# A minibinder at the surface of an RNA 2',3'-cyclic phosphodiesterase

Target, from Sporolactobacillus: MSNHYFLGIPVADALRETLNQAARSYLTAADYKRKTDARDYHITLLFLGALASEQRTAIVQAVHQTSTNWTPFTLALSGIDGFGDRRHPRVLFASLKETRGLTGLQAAIAQAVAPLGVRLENRPYHPHITLAKRWVSGDLPMQLPAVHHGLAGKQWTVSAVSLFQVCPDNLPNYQQICLFPFQSEKREYS

Starting binder, 63 residues: MTEEEYERLSAAVRSFVLELKAEGFSPSQIRFFFDDRFPGLKDEEENKAAYDLFEYYVSRVEQ

Predicted complex (target, then binder):
Amino acid sequence: MSNHYFLGIPVADALRETLNQAARSYLTAADYKRKTDARDYHITLLFLGALASEQRTAIVQAVHQTSTNWTPFTLALSGIDGFGDRRHPRVLFASLKETRGLTGLQAAIAQAVAPLGVRLENRPYHPHITLAKRWVSGDLPMQLPAVHHGLAGKQWTVSAVSLFQVCPDNLPNYQQICLFPFQSEKREYS
Amino acid sequence: MTEEEYERLSAAVRSFVLELKAEGFSPSQIRFFFDDRFPGLKDEEENKAAYDLFEYYVSRVEQ
Repeated sequence: MSNHYFLGIPVADALRETLNQAARSYLTAADYKRKTDARDYHITLLFLGALASEQRTAIVQAVHQTSTNWTPFTLALSGIDGFGDRRHPRVLFASLKETRGLTGLQAAIAQAVAPLGVRLENRPYHPHITLAKRWVSGDLPMQLPAVHHGLAGKQWTVSAVSLFQVCPDNLPNYQQICLFPFQSEKREYS
Repeated sequence: MTEEEYERLSAAVRSFVLELKAEGFSPSQIRFFFDDRFPGLKDEEENKAAYDLFEYYVSRVEQ
């Protein structure tokens, strides 16, 4: 059992196989210890770590308040990239386009939870969808495609933040335990 | 990377490993959490250092 949590955005169900198919040739060419299950594809907003029940309740309230001030926005897939070594990235991921709504949301969430004992990351936020972690063997292409033919132009609407519980020994590894809807785009006619 | 940056990274990785061990997680579960928490280090030198430090500290808590 894990009392570790993060705030994130699940990938739309319709795009999970799209991500699997885009990853396949790379994961055939290079072996990784952890290949992300399609049910686990997501974008992390903020790691929370271990939370006591009272702290979790306060965070839930703060995220809810922030999300009610937010409106839905579109995210688009783009290509394949990696963190770490160029030929043997320790993390292989799908990249995103038009991320201003996403980065604005991440900053707002981080500000809302910081007074509640959450340590903020000093490094720039690099939103991504992890495909695999912990390279073992094999070579990826010298340049991974910034625009991938199977991903580019695929998009979905983000209308909520999710709280995920980390379950290392279960599949899927990330359980969505709370959903925080944004406000509706329809406010009034004028 | 500067010596100060490396020392901060080393302390952060050490604390991460020790706290998870104190919570009762196995080395494989600690690796799971590390892979989730540290993948966003875009700089190749920093990324390598984090993983090398992790392997160093996790091997010491297995003893």

The target site combines a largely nonpolar patch (Phe47, Val166, Pro168, Tyr174) with many basic residues, including Lys33, Arg34, Arg123, Lys133 and Arg134. The binder meets it through three helices and their connecting loops, chiefly helix 2. All structures are modeled, and every binding outcome is a prediction drawn from those models, not a measurement.

## Helix 2 and its flanks

For the variant with proline 39 to glycine, predicted affinity rises relative to the starting binder. Pro39, in helix 2, rests against target Val91, whereas glycine only grazes Val91 and Phe83. The contacts do not explain the gain, though removing proline may relax the backbone. This variant becomes the working design, the basis for further swaps.

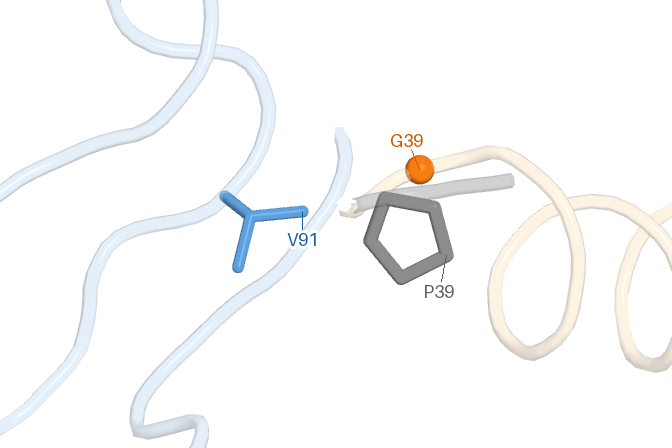
Proline 39 to glycine beside target Val91, with the old side chain gray, the new one orange and target residues blue. Only one of the repeated predictions is pictured each time, with dashes for its possible hydrogen bonds; the description keeps to bonds found in a majority of the models.

If phenylalanine 32 to leucine and leucine 41 to isoleucine are introduced, binding is predicted to weaken. In helix 2, Phe32 lies against target Arg34, Val166, Pro168, Asn173 and Tyr174. The smaller leucine loses Val166, Tyr174 and a backbone hydrogen bond to Arg34, while loop residue 41 still touches target Arg123. Poorer filling at 32 is a plausible cause, and the pair is dropped.

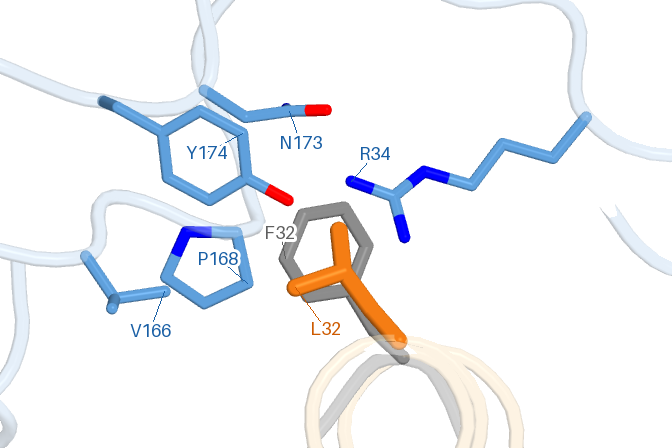
Phenylalanine 32 to leucine, with target Arg34, Val166, Pro168, Asn173 and Tyr174.

The predicted change in binding for glutamate 19 to tryptophan with asparagine 47 to arginine is a large decrease. Glu19 in helix 1 forms a salt bridge with target Arg119, and Asn47 in helix 3 lies near target Gly84 and Arg90. Added bulk or positive charge may suit these basic surroundings poorly, but the variant cannot be placed reliably on the target. Neither swap is kept.

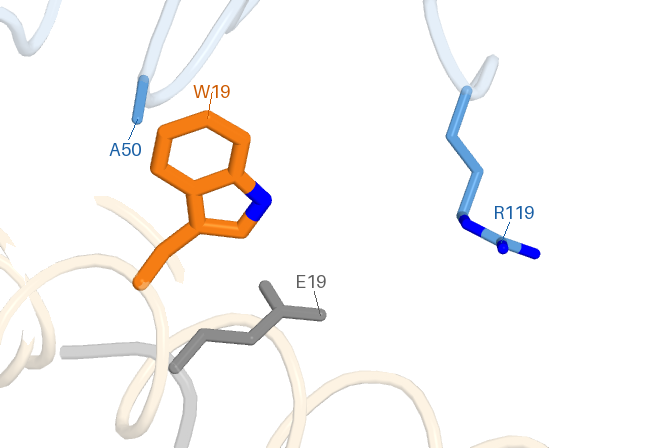
Glutamate 19 to tryptophan, with target Ala50 and Arg119.

Swapping lysine 42 to serine leaves predicted affinity steady. Both loop residues touch target Phe83 and His126. Serine adds a hydrogen bond to His126, while binder Asn47 loses one to target Arg90. Lysine's charge appears dispensable, but the working design is unchanged.

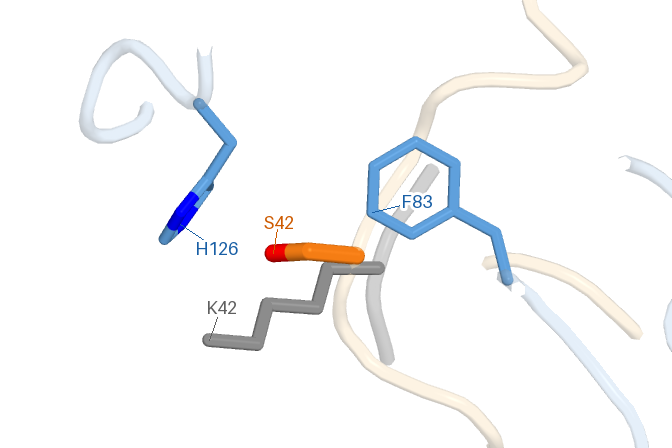
Lysine 42 to serine, with target Phe83 and His126.

## Polar contacts and the aromatic center

For glutamate 23 to leucine with glutamate 46 to tryptophan, predicted affinity falls sharply. In helix 1, leucine gives up a hydrogen bond to target His4 and only brushes Asn3 and Ala50. In helix 3, tryptophan still touches target Arg123 but cannot form the salt bridge. Either lost interaction could be responsible, and both glutamates stay.

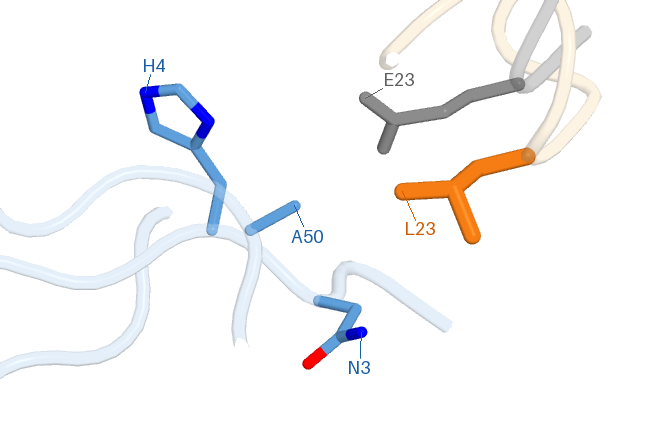
Glutamate 23 to leucine, with target Asn3, His4 and Ala50.

With aspartate 35 to glutamate and leucine 41 to glutamate, binding is expected to stay about the same. The longer acid at 35, in helix 2, preserves salt bridges to target Arg34 and Arg134, suggesting that charge matters more than length here. Glu41 trades packing against target Arg123 for a backbone hydrogen bond to Arg90. The pair is not adopted.

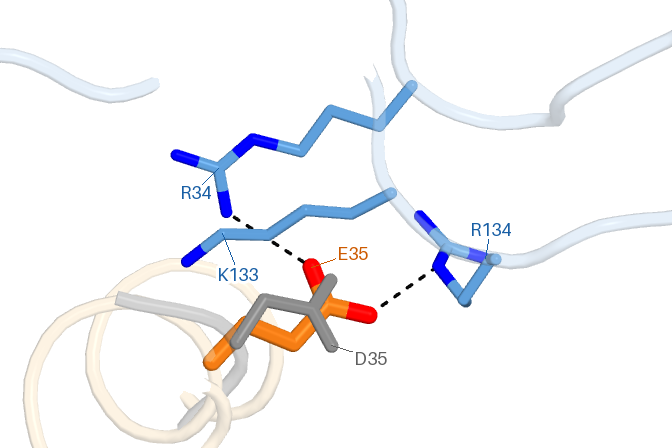
Aspartate 35 to glutamate, with target Arg34, Lys133 and Arg134.

Phenylalanine 33 to valine with glutamate 44 to arginine brings a large predicted decrease in binding. The helix 2 ring touches target His4, Val166 and Pro168; valine reaches only His4, and binder Glu23 loses its hold on that histidine. In helix 3, Arg44 replaces repulsion from target Asp85 with a salt bridge. The lost contacts probably outweigh this improved pairing, and the variant is set aside.

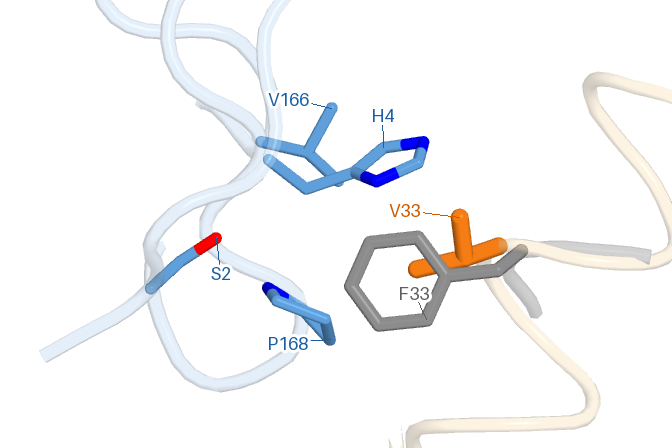
Phenylalanine 33 to valine, with target Ser2, His4, Val166 and Pro168.

When the binder carries phenylalanine 32 to histidine and aspartate 36 to glycine, its predicted affinity drops steeply. No trustworthy bound arrangement emerges. Glycine removes a side chain that pairs with target Arg34 and Lys133 and hydrogen-bonds to Tyr174, and it may destabilize helix 2. Histidine puts a polar ring against the nonpolar patch. Their effects cannot be separated, and neither is retained.

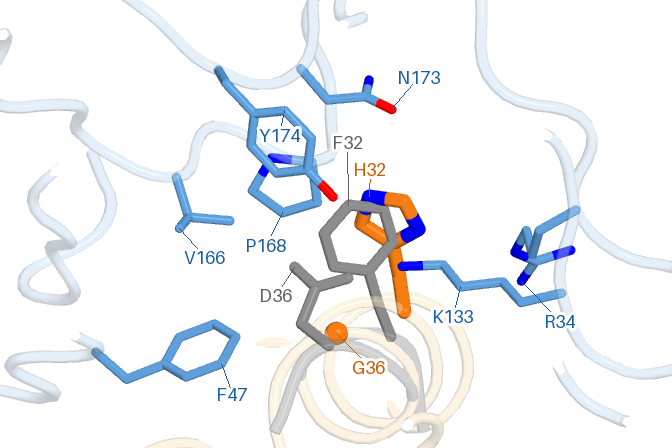
Phenylalanine 32 to histidine and aspartate 36 to glycine, with target Arg34, Phe47, Lys133, Val166, Pro168, Asn173 and Tyr174.

## Around target Pro168 and Asp169

For serine 28 to arginine with leucine 41 to isoleucine, predicted affinity rises. Ser28 in helix 2 makes no lasting contact, whereas arginine is long enough to form a salt bridge with target Asp169. Ile41 meets target Arg123 as leucine does. The new bridge is the likelier explanation, although it is not tested alone. Both swaps enter the working design.

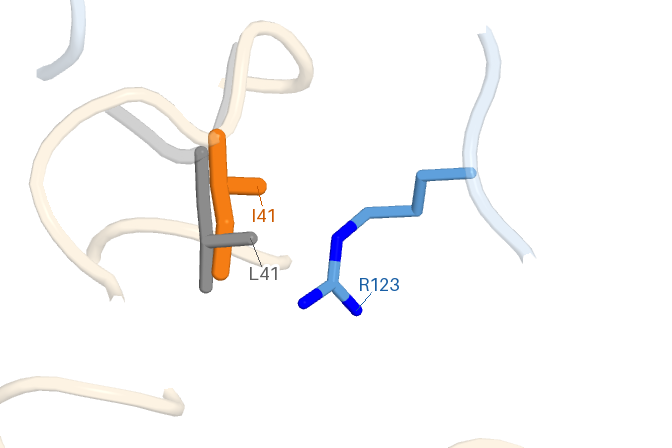
Leucine 41 to isoleucine, with target Arg123.

If phenylalanine 25 to glutamine and glutamate 44 to valine are introduced, predicted binding hardly changes. Loop residue 25 exchanges packing against target Ser2 and His4 for contact with Met1 and a hydrogen bond to the Ser2 backbone. Val44 still touches target Gly84. Polar contact may substitute for the ring at this edge, but neither swap is carried forward.

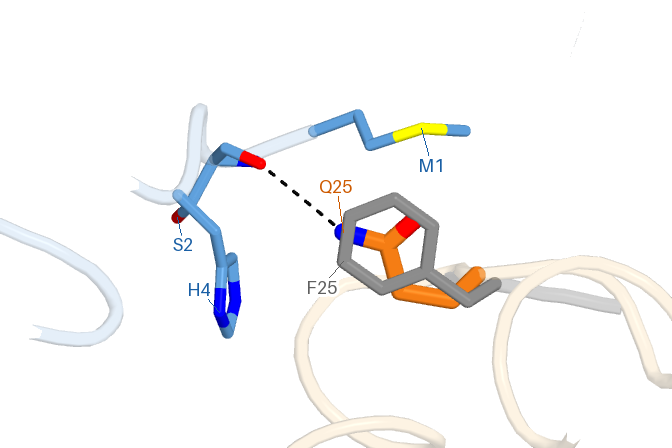
Phenylalanine 25 to glutamine, with target Met1, Ser2 and His4.

The predicted change for phenylalanine 32 to leucine with glutamate 44 to aspartate is a decrease in binding. Leucine again misses target Val166 and Tyr174, and now Asn173 too, while Asp44 gains a salt bridge to target Arg90. The recurring loss points toward position 32, and the pair is dropped.

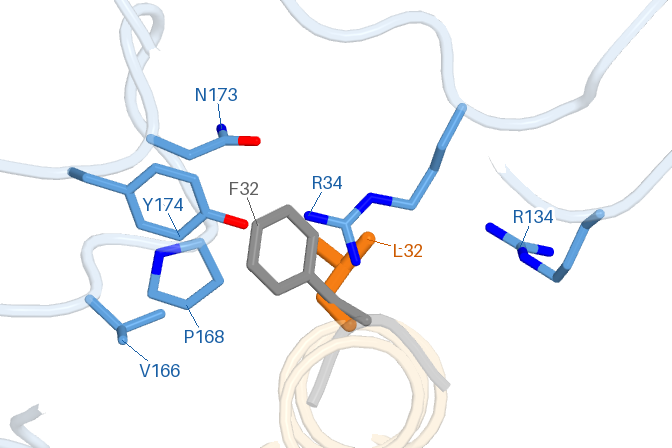
Phenylalanine 32 to leucine, with target Arg34, Arg134, Val166, Pro168, Asn173 and Tyr174.

Swapping phenylalanine 32 to alanine alone lowers predicted affinity. The backbone hydrogen bond to target Arg34 survives, but all the ring's packing disappears. This isolates the contribution of Phe32 and suggests that the patch needs a broad hydrophobic side chain. Phenylalanine stays.

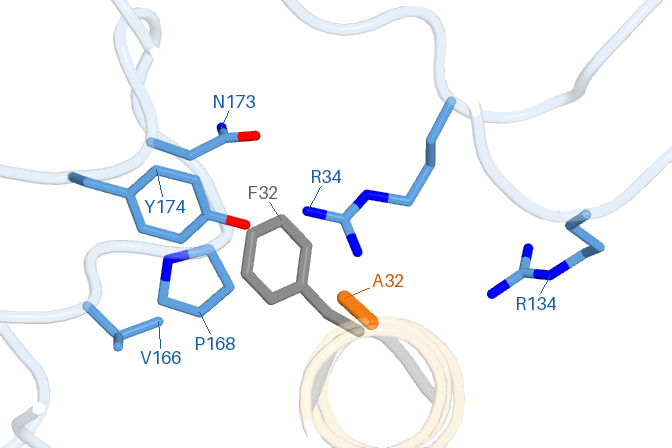
Phenylalanine 32 to alanine, with target Arg34, Arg134, Val166, Pro168, Asn173 and Tyr174.

## The basic rim and the loop after helix 2

For alanine 12 to glutamate with arginine 31 to glutamate, predicted affinity rises. In helix 2, Arg31 faces the like charge of target Arg134, whereas glutamate forms salt bridges with Lys33, Arg34 and Arg134. In helix 1, Ala12 has no stable contact, while Glu12 pairs with target Arg123 despite lying near Glu121. Better charge matching probably explains the gain, though neither swap can be credited separately. Both join the working design.

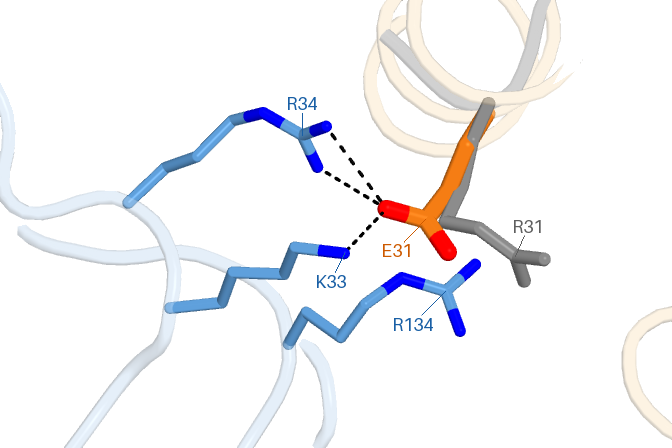
Arginine 31 to glutamate, with target Lys33, Arg34 and Arg134.

With lysine 42 to proline and glutamate 44 to proline, binding is expected to remain level. Pro42 keeps target His126 but loses Phe83. Pro44 only skims target Gly84 and removes the repulsion from Asp85. This junction of loop and helix seems to tolerate rigid residues, but the working design stands.

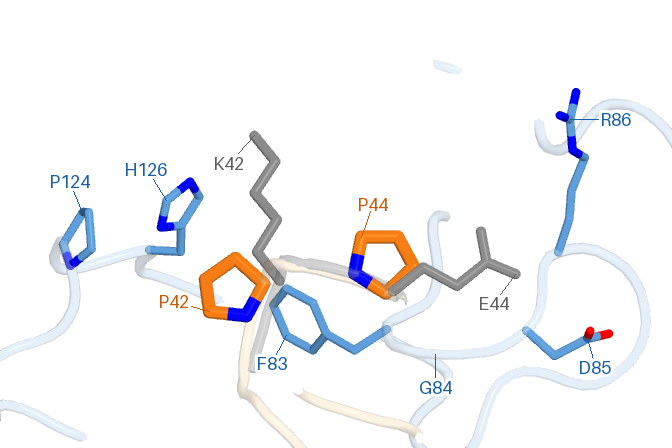
Lysine 42 to proline and glutamate 44 to proline, with target Phe83, Gly84, Asp85, Arg86, Pro124 and His126.

The predicted change in binding for isoleucine 41 to glycine is a large decrease. Glycine exchanges packing against target Arg123 for a backbone hydrogen bond to Arg90, and binder Glu12 and Glu19 lose their salt bridges to target Arg123 and Arg119. Glu41 makes the same local exchange without a net penalty in its paired trial, so lost packing alone is an incomplete explanation. Having no side chain may loosen the loop and shift helix 1. Isoleucine stays.

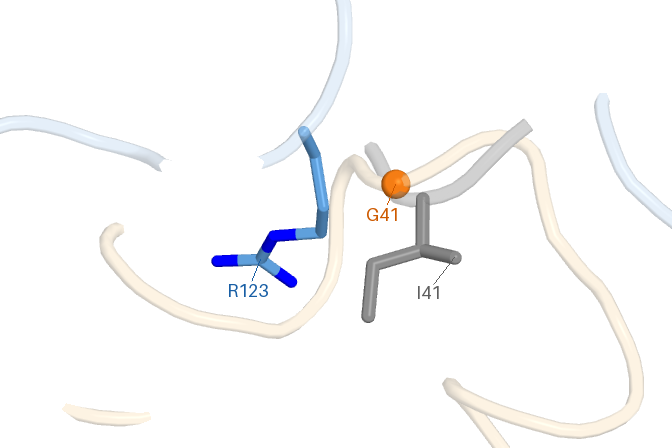
Isoleucine 41 to glycine, with target Arg123.

## The resulting interface

The best design overall: MTEEEYERLSAEVRSFVLELKAEGFSPRQIEFFFDDRFGGIKDEEENKAAYDLFEYYVSRVEQ

It carries alanine 12 to glutamate, serine 28 to arginine, arginine 31 to glutamate, proline 39 to glycine and leucine 41 to isoleucine. Its interface is modeled with confidence, and it is predicted to bind far better than the starting binder.

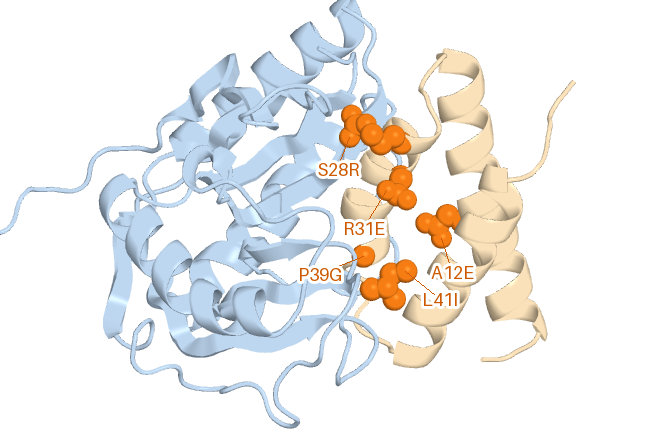
The whole final complex, with the target pale blue, the binder pale orange and side chains that differ from the start as orange spheres.

The predictions favor a binder with an aromatic center on helix 2: Phe32 and, less directly supported, Phe33, covering target Val166 and Pro168. Around it they favor acids at binder positions 31, 35 and 36, facing target Lys33, Arg34, Lys133 and Arg134, and an arginine at 28 for target Asp169. Binder glutamates 12, 19, 23 and 46 supply outer contacts, although their evidence comes from paired swaps. Glycine is preferred to proline at 39, while 25, 42 and 44 appear tolerant. The changes to avoid are shrinking the central rings, replacing interface acids with nonpolar residues, and placing glycine at 41.